Researcher: The target is an antibiotic biosynthesis monooxygenase from Lentisphaerota, possibly just one domain of it. The site spans helix, strand and loop residues.

The target sequence is: MIYVLATSELNEGCKEKFLEIVKANVPKVLAEEGCIMYTPTVDFPSGLSAQKEVRANSVTFIEGWESMDHLMKHLQSAHMAEFRKNVNGMRKSSTMNVVTPA

The starting design, an 89-residue minibinder, is: GPEERRQRRIAWFELRIREADSGRERAKESFRRDLAEQESRRGDPKMFASPEDAEKLIAATKEAHRLEMEFLELARGAMEALRAELLAQ

Predicted starting complex, target first:
């Protein structure tokens, strides 16, 4: 069981279009073998002090994959290659944390 | 073999559809609870530093619920379509 937390910091003015492209890709990702969860999210203004910032231009993908092999196939898939092409120039930076239950 | 894999995928999508339906009902209940709490305490300075802060959280809660329902519908529809394709094979 592999979980992924992937956050993209988007260029100004890109968030709405980026999310449209993401939503068009979601059904294709959910169709992949070994996809447990694939949910694009945005920051929620919780008011909690531990939440140091509500990031206006961030999108966080919360993902679940049966195995590292399934995650690798996902990253190499044709629809992910198309996704990366379609969002080209929209992302300022990205981070990825690949984690497993302790 | 291939037929066993197909049957496992059908069962997987059926499970995901049931989870989406349960998630939808939980999301509706959570929204009602959160909104009712926020509305009842709108004027409580221990809950909100200002009326503006109260209105901001209420608006964010409503928008988050709208987005969650939209995503659950998208995901459920995808699972239904994929299940239907496998059943038609």
């Amino acid at each position: 069981m592999i979980y992924v937390l992937a956050t993209s910091e988007l260029n100004e003015g890109c968030k709405e279009k980026f999310l449209e492209i993401v939503k068009a890709n979601v059904p294709k990702v959910l169709a992949e073998e070994g996809c447990i969860m694939y949910t694009p999210t945005v920051d929620f203004p919780s008011g909690l002090s531990a939440q140091k910032e509500v990031r206006a231009n961030s999108v966080t993908f919360i993902e679940g994959w049966e195995s590292m092999d399934h995650l690798m196939k996902h990253l190499q898939s044709a629809h992910m290659a198309e996704f990366r092409k379609n969002v080209n120039g929209m992302r300022k930076s990205s981070t990825m944390n690949v984690v497993t239950p302790a | 073999g291939p037929e066993e894999r197909r049957q496992r995928r059908i069962a997987w999508f059926e499970l995901r559809i049931r989870e989406a339906d349960s998630g939808r009902e939980r999301a509706k209940e959570s929204f009602r609870r959160d909104l009712a709490e926020q509305e009842s305490r709108r004027g409580d300075p221990k809950m909100f530093a200002s009326p503006e802060d109260a209105e901001k959280l209420i608006a964010a809660t409503k928008e988050a619920h709208r987005l969650e329902m939209e995503f659950l519908e998208l995901a459920r529809g995808a699972m239904e379509a994929l299940r239907a394709e496998l059943l038609a094979q």

How do they meet?

Modeller: The binder's first helix lies against target Ala31, Cys35 and Ile36. Its second covers the target helix from Lys23 to Ala31, strand residues Thr39 and Pro40, and loop residues Phe44 and Pro45. All the structures and binding effects here come from computation, not measurement.

Researcher: Which way does the binder swap R16E shift affinity?

Modeller: Downward; predicted affinity drops sharply. Arg16, in the first helix, hydrogen-bonds to the backbone of target Cys35 and Ile36, while the glutamate variant has no reliable pose. A carboxylate cannot donate those bonds, which may explain the loss.

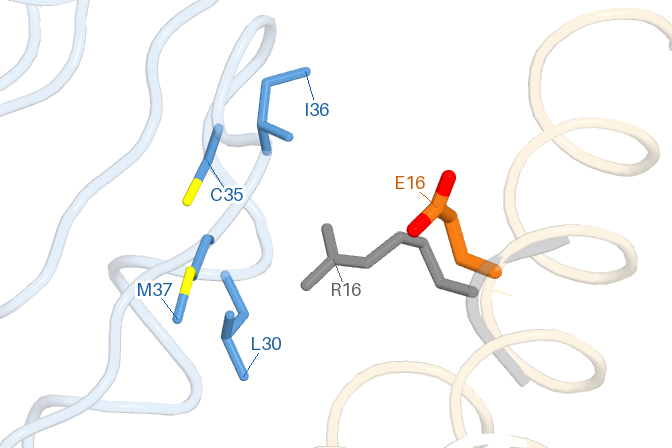
R16E is overlaid on the earlier pose, with the old side chain gray, the new one orange, and target Leu30, Cys35, Ile36 and Met37 blue. Dashes in these pictures mark polar contacts in a single prediction; the description keeps to bonds found in a majority of the models.

Researcher: What would you expect from M79Y?

Modeller: Expect much stronger binding. Both side chains rest against target Leu30 from the second helix, and binder Phe71 loses its contact with target Val26. The ring may cover the leucine better, though the contacts alone don't explain the gain. This variant becomes the current lead.

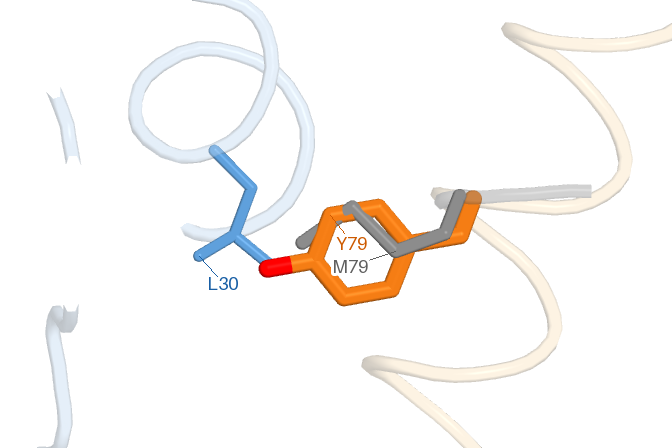
M79Y is shown beside target Leu30.

Researcher: Tell me if R9Y, A60F and Y79W together compromise binding.

Modeller: Yes, severely, in the prediction. In the current lead, Arg9 bonds to the backbone of target Ala31, Ala60 meets target Pro45, and Tyr79 meets target Leu30. With three new aromatic side chains, the binder cannot be placed with confidence, and no single swap can be blamed.

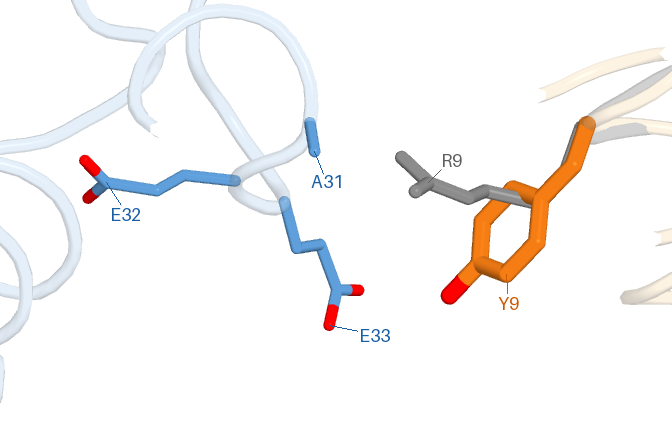
R9Y is overlaid on the earlier pose near target Ala31, Glu32 and Glu33.

Researcher: What's the effect of Y79L?

Modeller: Negative, by a large predicted margin. Leucine fails to keep tyrosine's contact with target Leu30, perhaps for lack of reach. Binder Phe71 regains target Val26, but binder Arg9 loses its bond to target Ala31.

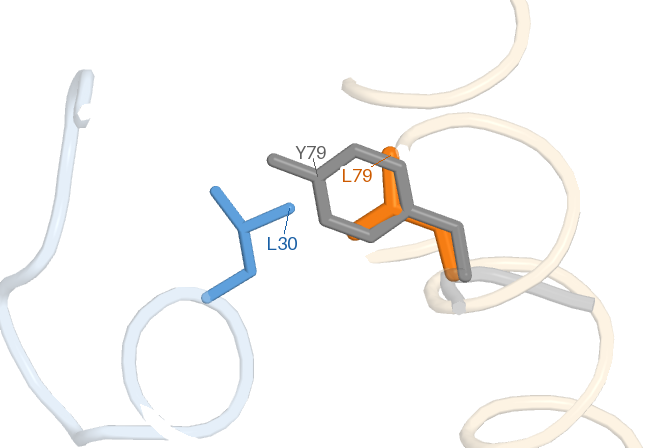
Y79L is shown with target Leu30.

Researcher: Predict the direction in which F71Y moves affinity.

Modeller: Upward; predicted affinity rises. Phe71, in the second helix, lies against target Thr39 and Pro40. Tyrosine keeps that packing and adds hydrogen bonds to Thr39 and the backbone of target Tyr38, so its hydroxyl appears to suit the strand's polar groups. The current lead now carries M79Y and F71Y.

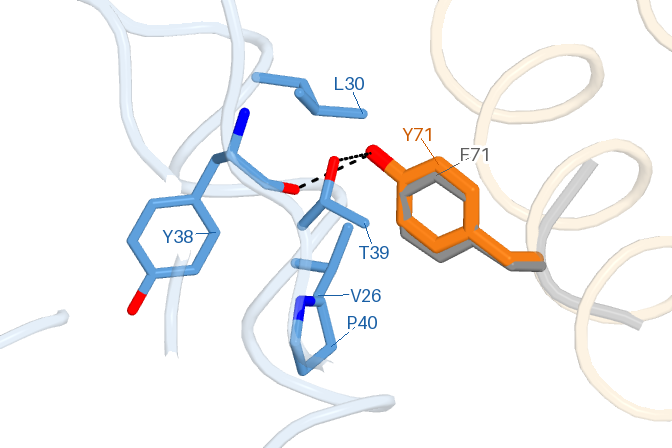
F71Y is shown among target Val26, Leu30, Tyr38, Thr39 and Pro40.

Researcher: What should I expect from R5N, A64L and L82N combined?

Modeller: Expect far weaker binding. Binder Arg5 forms a salt bridge with target Glu33, while Ala64 and Leu82 touch target Phe44 and Ala31, respectively. The variant has no convincing pose. Lost charge, crowding at the loop and lost nonpolar contact could each contribute.

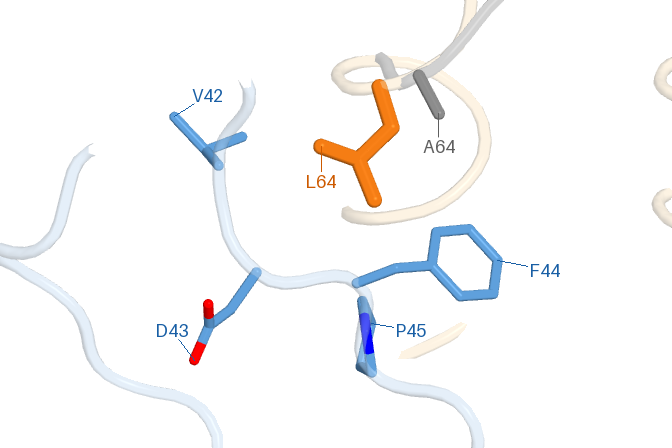
A64L is shown near target Val42, Asp43, Phe44 and Pro45.

Researcher: Does A60W compromise binding?

Modeller: Yes, modelled binding suffers badly. Ala60 tucks the second helix against target Phe44 and Pro45, and with tryptophan no dependable arrangement emerges. There is probably too little room for so large a ring.

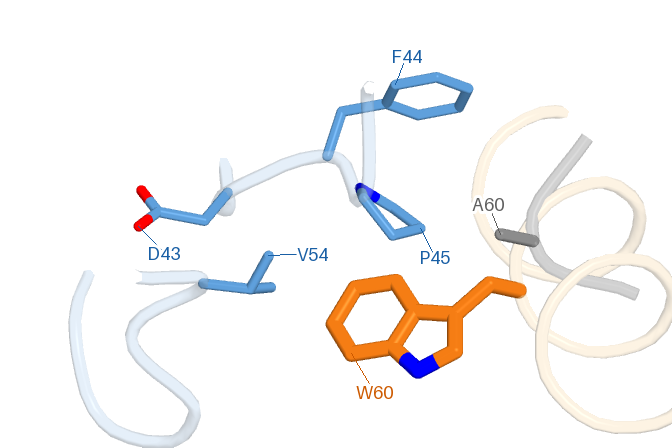
A60W is shown with target Asp43, Phe44, Pro45 and Val54.

Researcher: What does L57V do?

Modeller: Negative, and the predicted drop is large. Leu57, in the second helix, reaches target Phe44, whereas valine makes no lasting contact, presumably because it is shorter. New packing between binder Glu70 and target Lys23 doesn't compensate.

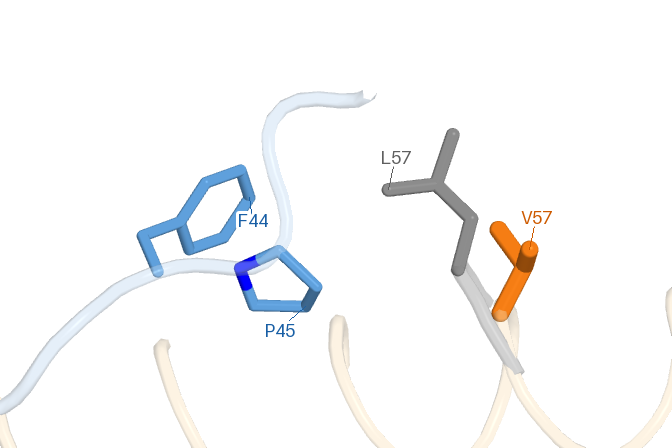
L57V is shown beside target Phe44 and Pro45.

Researcher: Where does Y71L send affinity?

Modeller: Downward; it is expected to fall steeply. Binder Tyr71 bonds to target Tyr38 and Thr39 and lies against Pro40, but leucine leaves the pose uncertain. It is hydrophobic, yet lacks the flat ring and hydroxyl that seem to fit this strand.

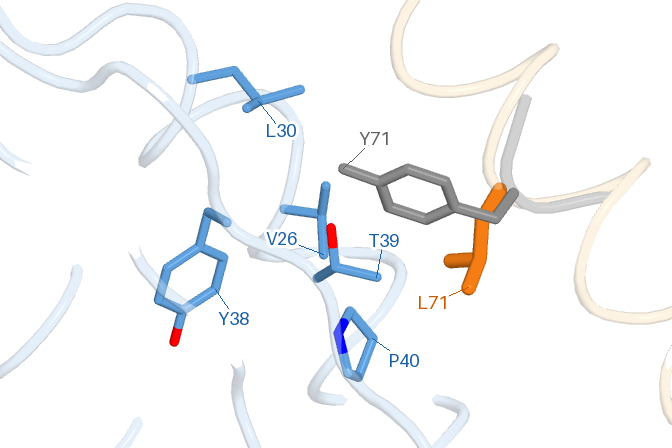
Y71L is shown facing target Tyr38, Thr39 and Pro40.

Researcher: And what would you expect with Y71N?

Modeller: Expect much weaker binding, again without a trustworthy pose. Asparagine can form hydrogen bonds, but is probably too short to reach tyrosine's partners, target Tyr38 and Thr39, and offers little packing surface.

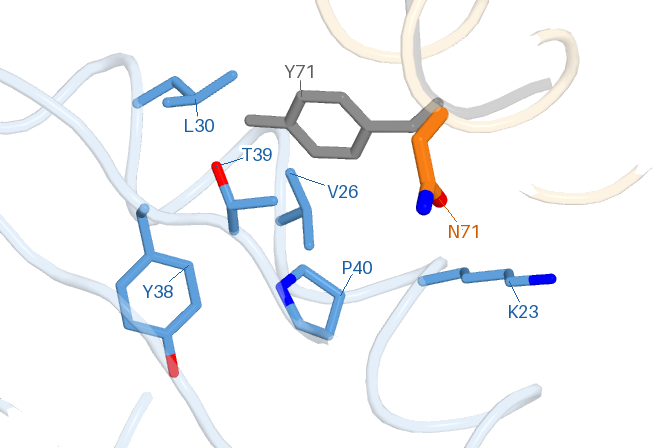
Y71N is shown among target Lys23, Val26, Leu30, Tyr38, Thr39 and Pro40.

Researcher: Tell me whether R5K, L57A and A75M compromise binding.

Modeller: Yes, heavily, by prediction. Lys5 keeps the salt bridge to target Glu33, and position 75 only grazes target Leu30 before and after. Ala57 loses target Phe44, and binder Ala60 loses target Pro45. Given L57V, shortening position 57 is a plausible cause, though it isn't isolated here.

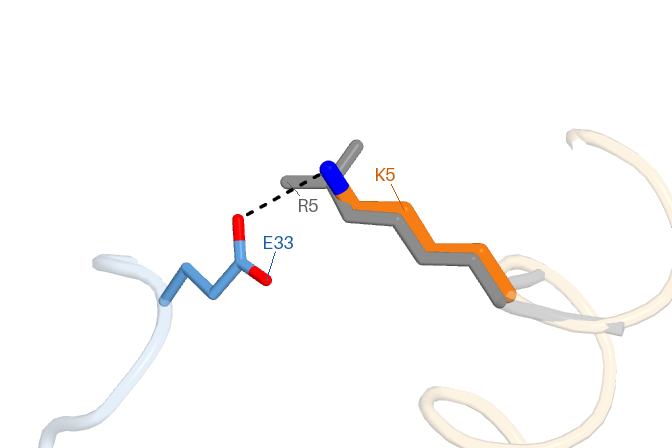
R5K is shown with target Glu33.

Researcher: Give me the effect of A78M.

Modeller: Negative, with a large computed loss. Ala78, in the second helix, sits against target Pro27, and the methionine variant finds no clear placement. The binder and target helices may approach too closely there for a long side chain.

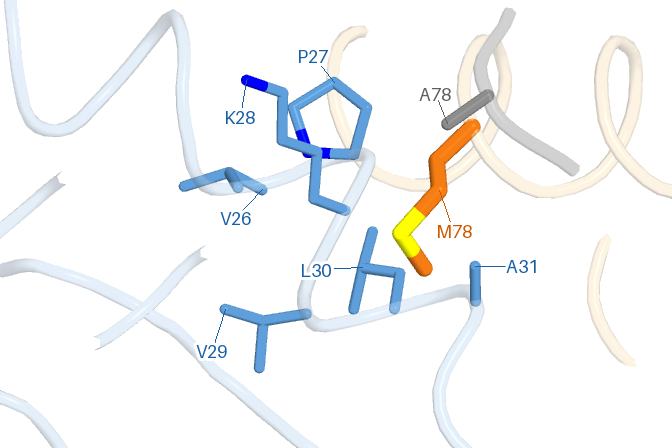
A78M is overlaid on the earlier pose beside target Val26 through Ala31.

Researcher: Which direction does affinity take with R16W?

Modeller: Downward, and far, in the prediction. Arg16 only brushes target Ile36 in the current lead, yet tryptophan leaves no reliable pose. That light contact doesn't explain so large a loss; removing the positive charge, as R16E also does, might.

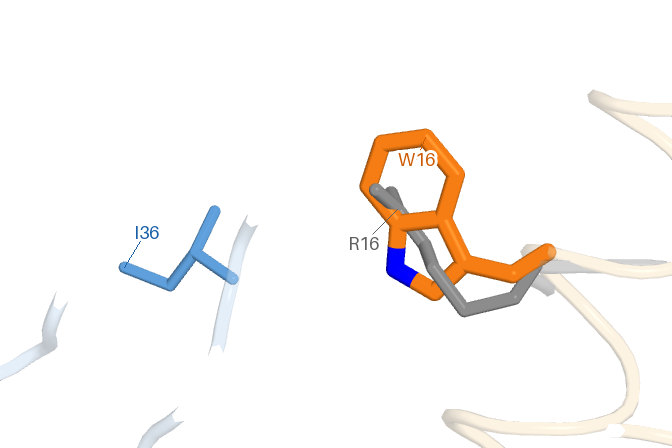
R16W is shown next to target Ile36.

Researcher: What would you expect if Y71V were applied?

Modeller: Expect far weaker binding. Tyrosine's bonds and packing along target Tyr38 to Pro40 give way to an unresolved pose. Leucine, asparagine and valine all fare badly where phenylalanine holds a pose, suggesting that the ring matters and the hydroxyl adds to it.

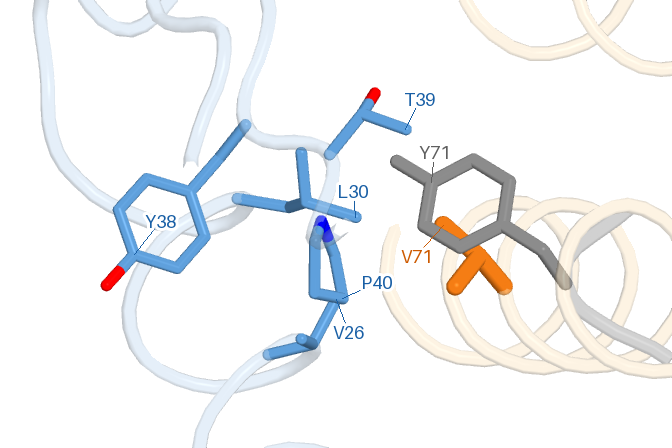
Y71V is shown near target Tyr38, Thr39 and Pro40.

Researcher: Is binding compromised by L67A, A75L and Y79W together?

Modeller: Yes, predicted binding is much weaker. Along the second helix, Leu67 lightly touches target Val42, Ala75 grazes target Leu30, and Tyr79 rests against that same leucine. After the swaps, the pose is uncertain. Two larger side chains might crowd Leu30, but their effects can't be separated from the trimming of position 67.

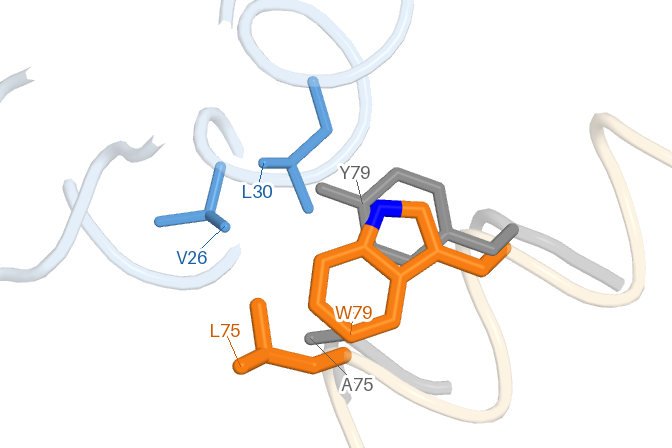
A75L and Y79W are shown near target Val26 and Leu30.

Researcher: What's the effect of L57M?

Modeller: Neutral; predicted binding is about the same. Methionine lies against target Phe44 as leucine does, which supports the idea that nonpolar reach counts here. The current lead keeps Leu57.

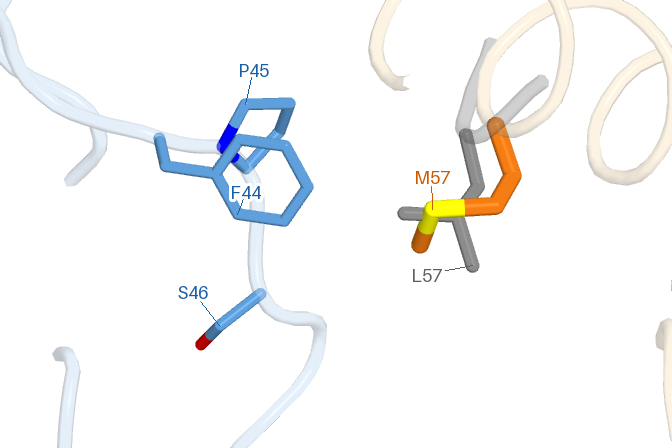
L57M is shown beside target Phe44, Pro45 and Ser46.

Researcher: Predict which way Q38M, L57R and L82A shift affinity.

Modeller: Downward; computed affinity drops. Binder position 38, in the first helix, makes no lasting target contact either way. Arg57 trades packing against target Phe44 for a hydrogen bond to the backbone of target Ser46, and Ala82 only brushes target Ala31, where leucine packs. Binder Phe13 gains contact with target Ala31, while binder Tyr71 loses target Pro40. The lost packing may outweigh the new contacts, but no swap is isolated.

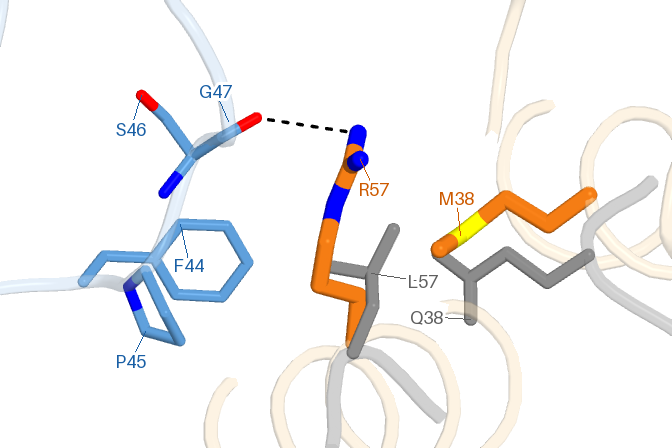
L57R and Q38M are shown with target Phe44, Pro45, Ser46 and Gly47.

Researcher: What would you expect from R5K, S40A and L82A?

Modeller: Expect stronger binding, probably. Lys5 preserves arginine's salt bridge with target Glu33, and binder position 40, in the first helix, has no persistent target contact before or after. Position 82 again goes from packing against target Ala31 to grazing it, while binder Phe13 gains that alanine and binder Ala78 gains target Leu30. A smaller residue at 82 may let the helices settle closer, and alanine generally favors a helix more than serine does, but the gain belongs to the three swaps together. This variant becomes the current lead.

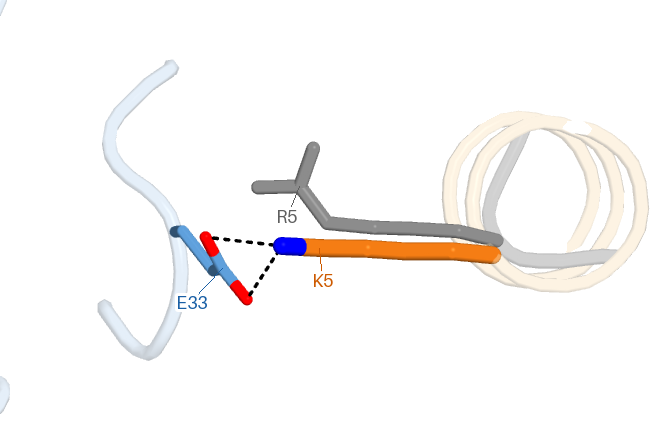
R5K is shown beside target Glu33.

Researcher: Which design is best overall?

Modeller: That variant, which carries R5K, S40A, F71Y, M79Y and L82A. It is predicted to bind far better than the starting design, with a confidently modelled interface.

Its sequence is: GPEEKRQRRIAWFELRIREADSGRERAKESFRRDLAEQEARRGDPKMFASPEDAEKLIAATKEAHRLEMEYLELARGAYEAARAELLAQ

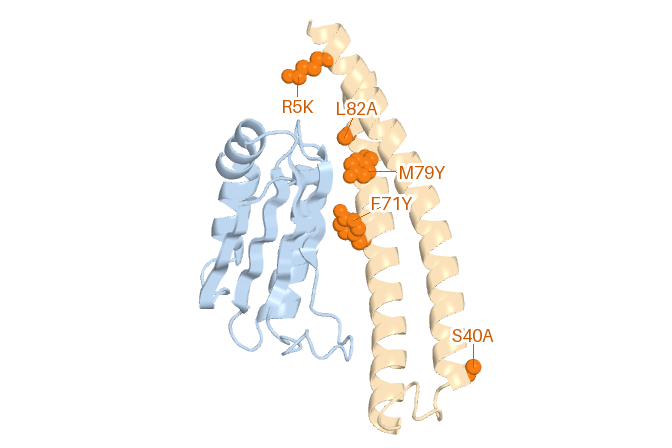
The whole final complex is shown with the target pale blue, the binder pale orange, and the side chains that differ from the start as orange spheres.

Researcher: So what does this target want from a binder?

Modeller: On the binder's second helix, the predictions favor tyrosine at 71, to pack and hydrogen-bond along target Tyr38 to Pro40, and tyrosine at 79 against target Leu30. Leucine or methionine at 57 reaches target Phe44. Alanines at 60 and 64 fit against that loop, as alanine at 78 does against target Pro27 and Leu30. Binder Glu70 pairs with target Lys23 and binder Leu74 covers the target helix, though neither is varied here.

On the first helix, they favor a positive charge at 5 facing target Glu33, and arginines at 9 and 16 to bond to the target backbone. Binder Trp12 and Phe13 add packing against target Ile36 and Ala31, respectively.

They argue against bulk at 60 or 78, a short side chain at 57, leucine at 79, glutamate or tryptophan at 16, and giving up the aromatic ring at 71.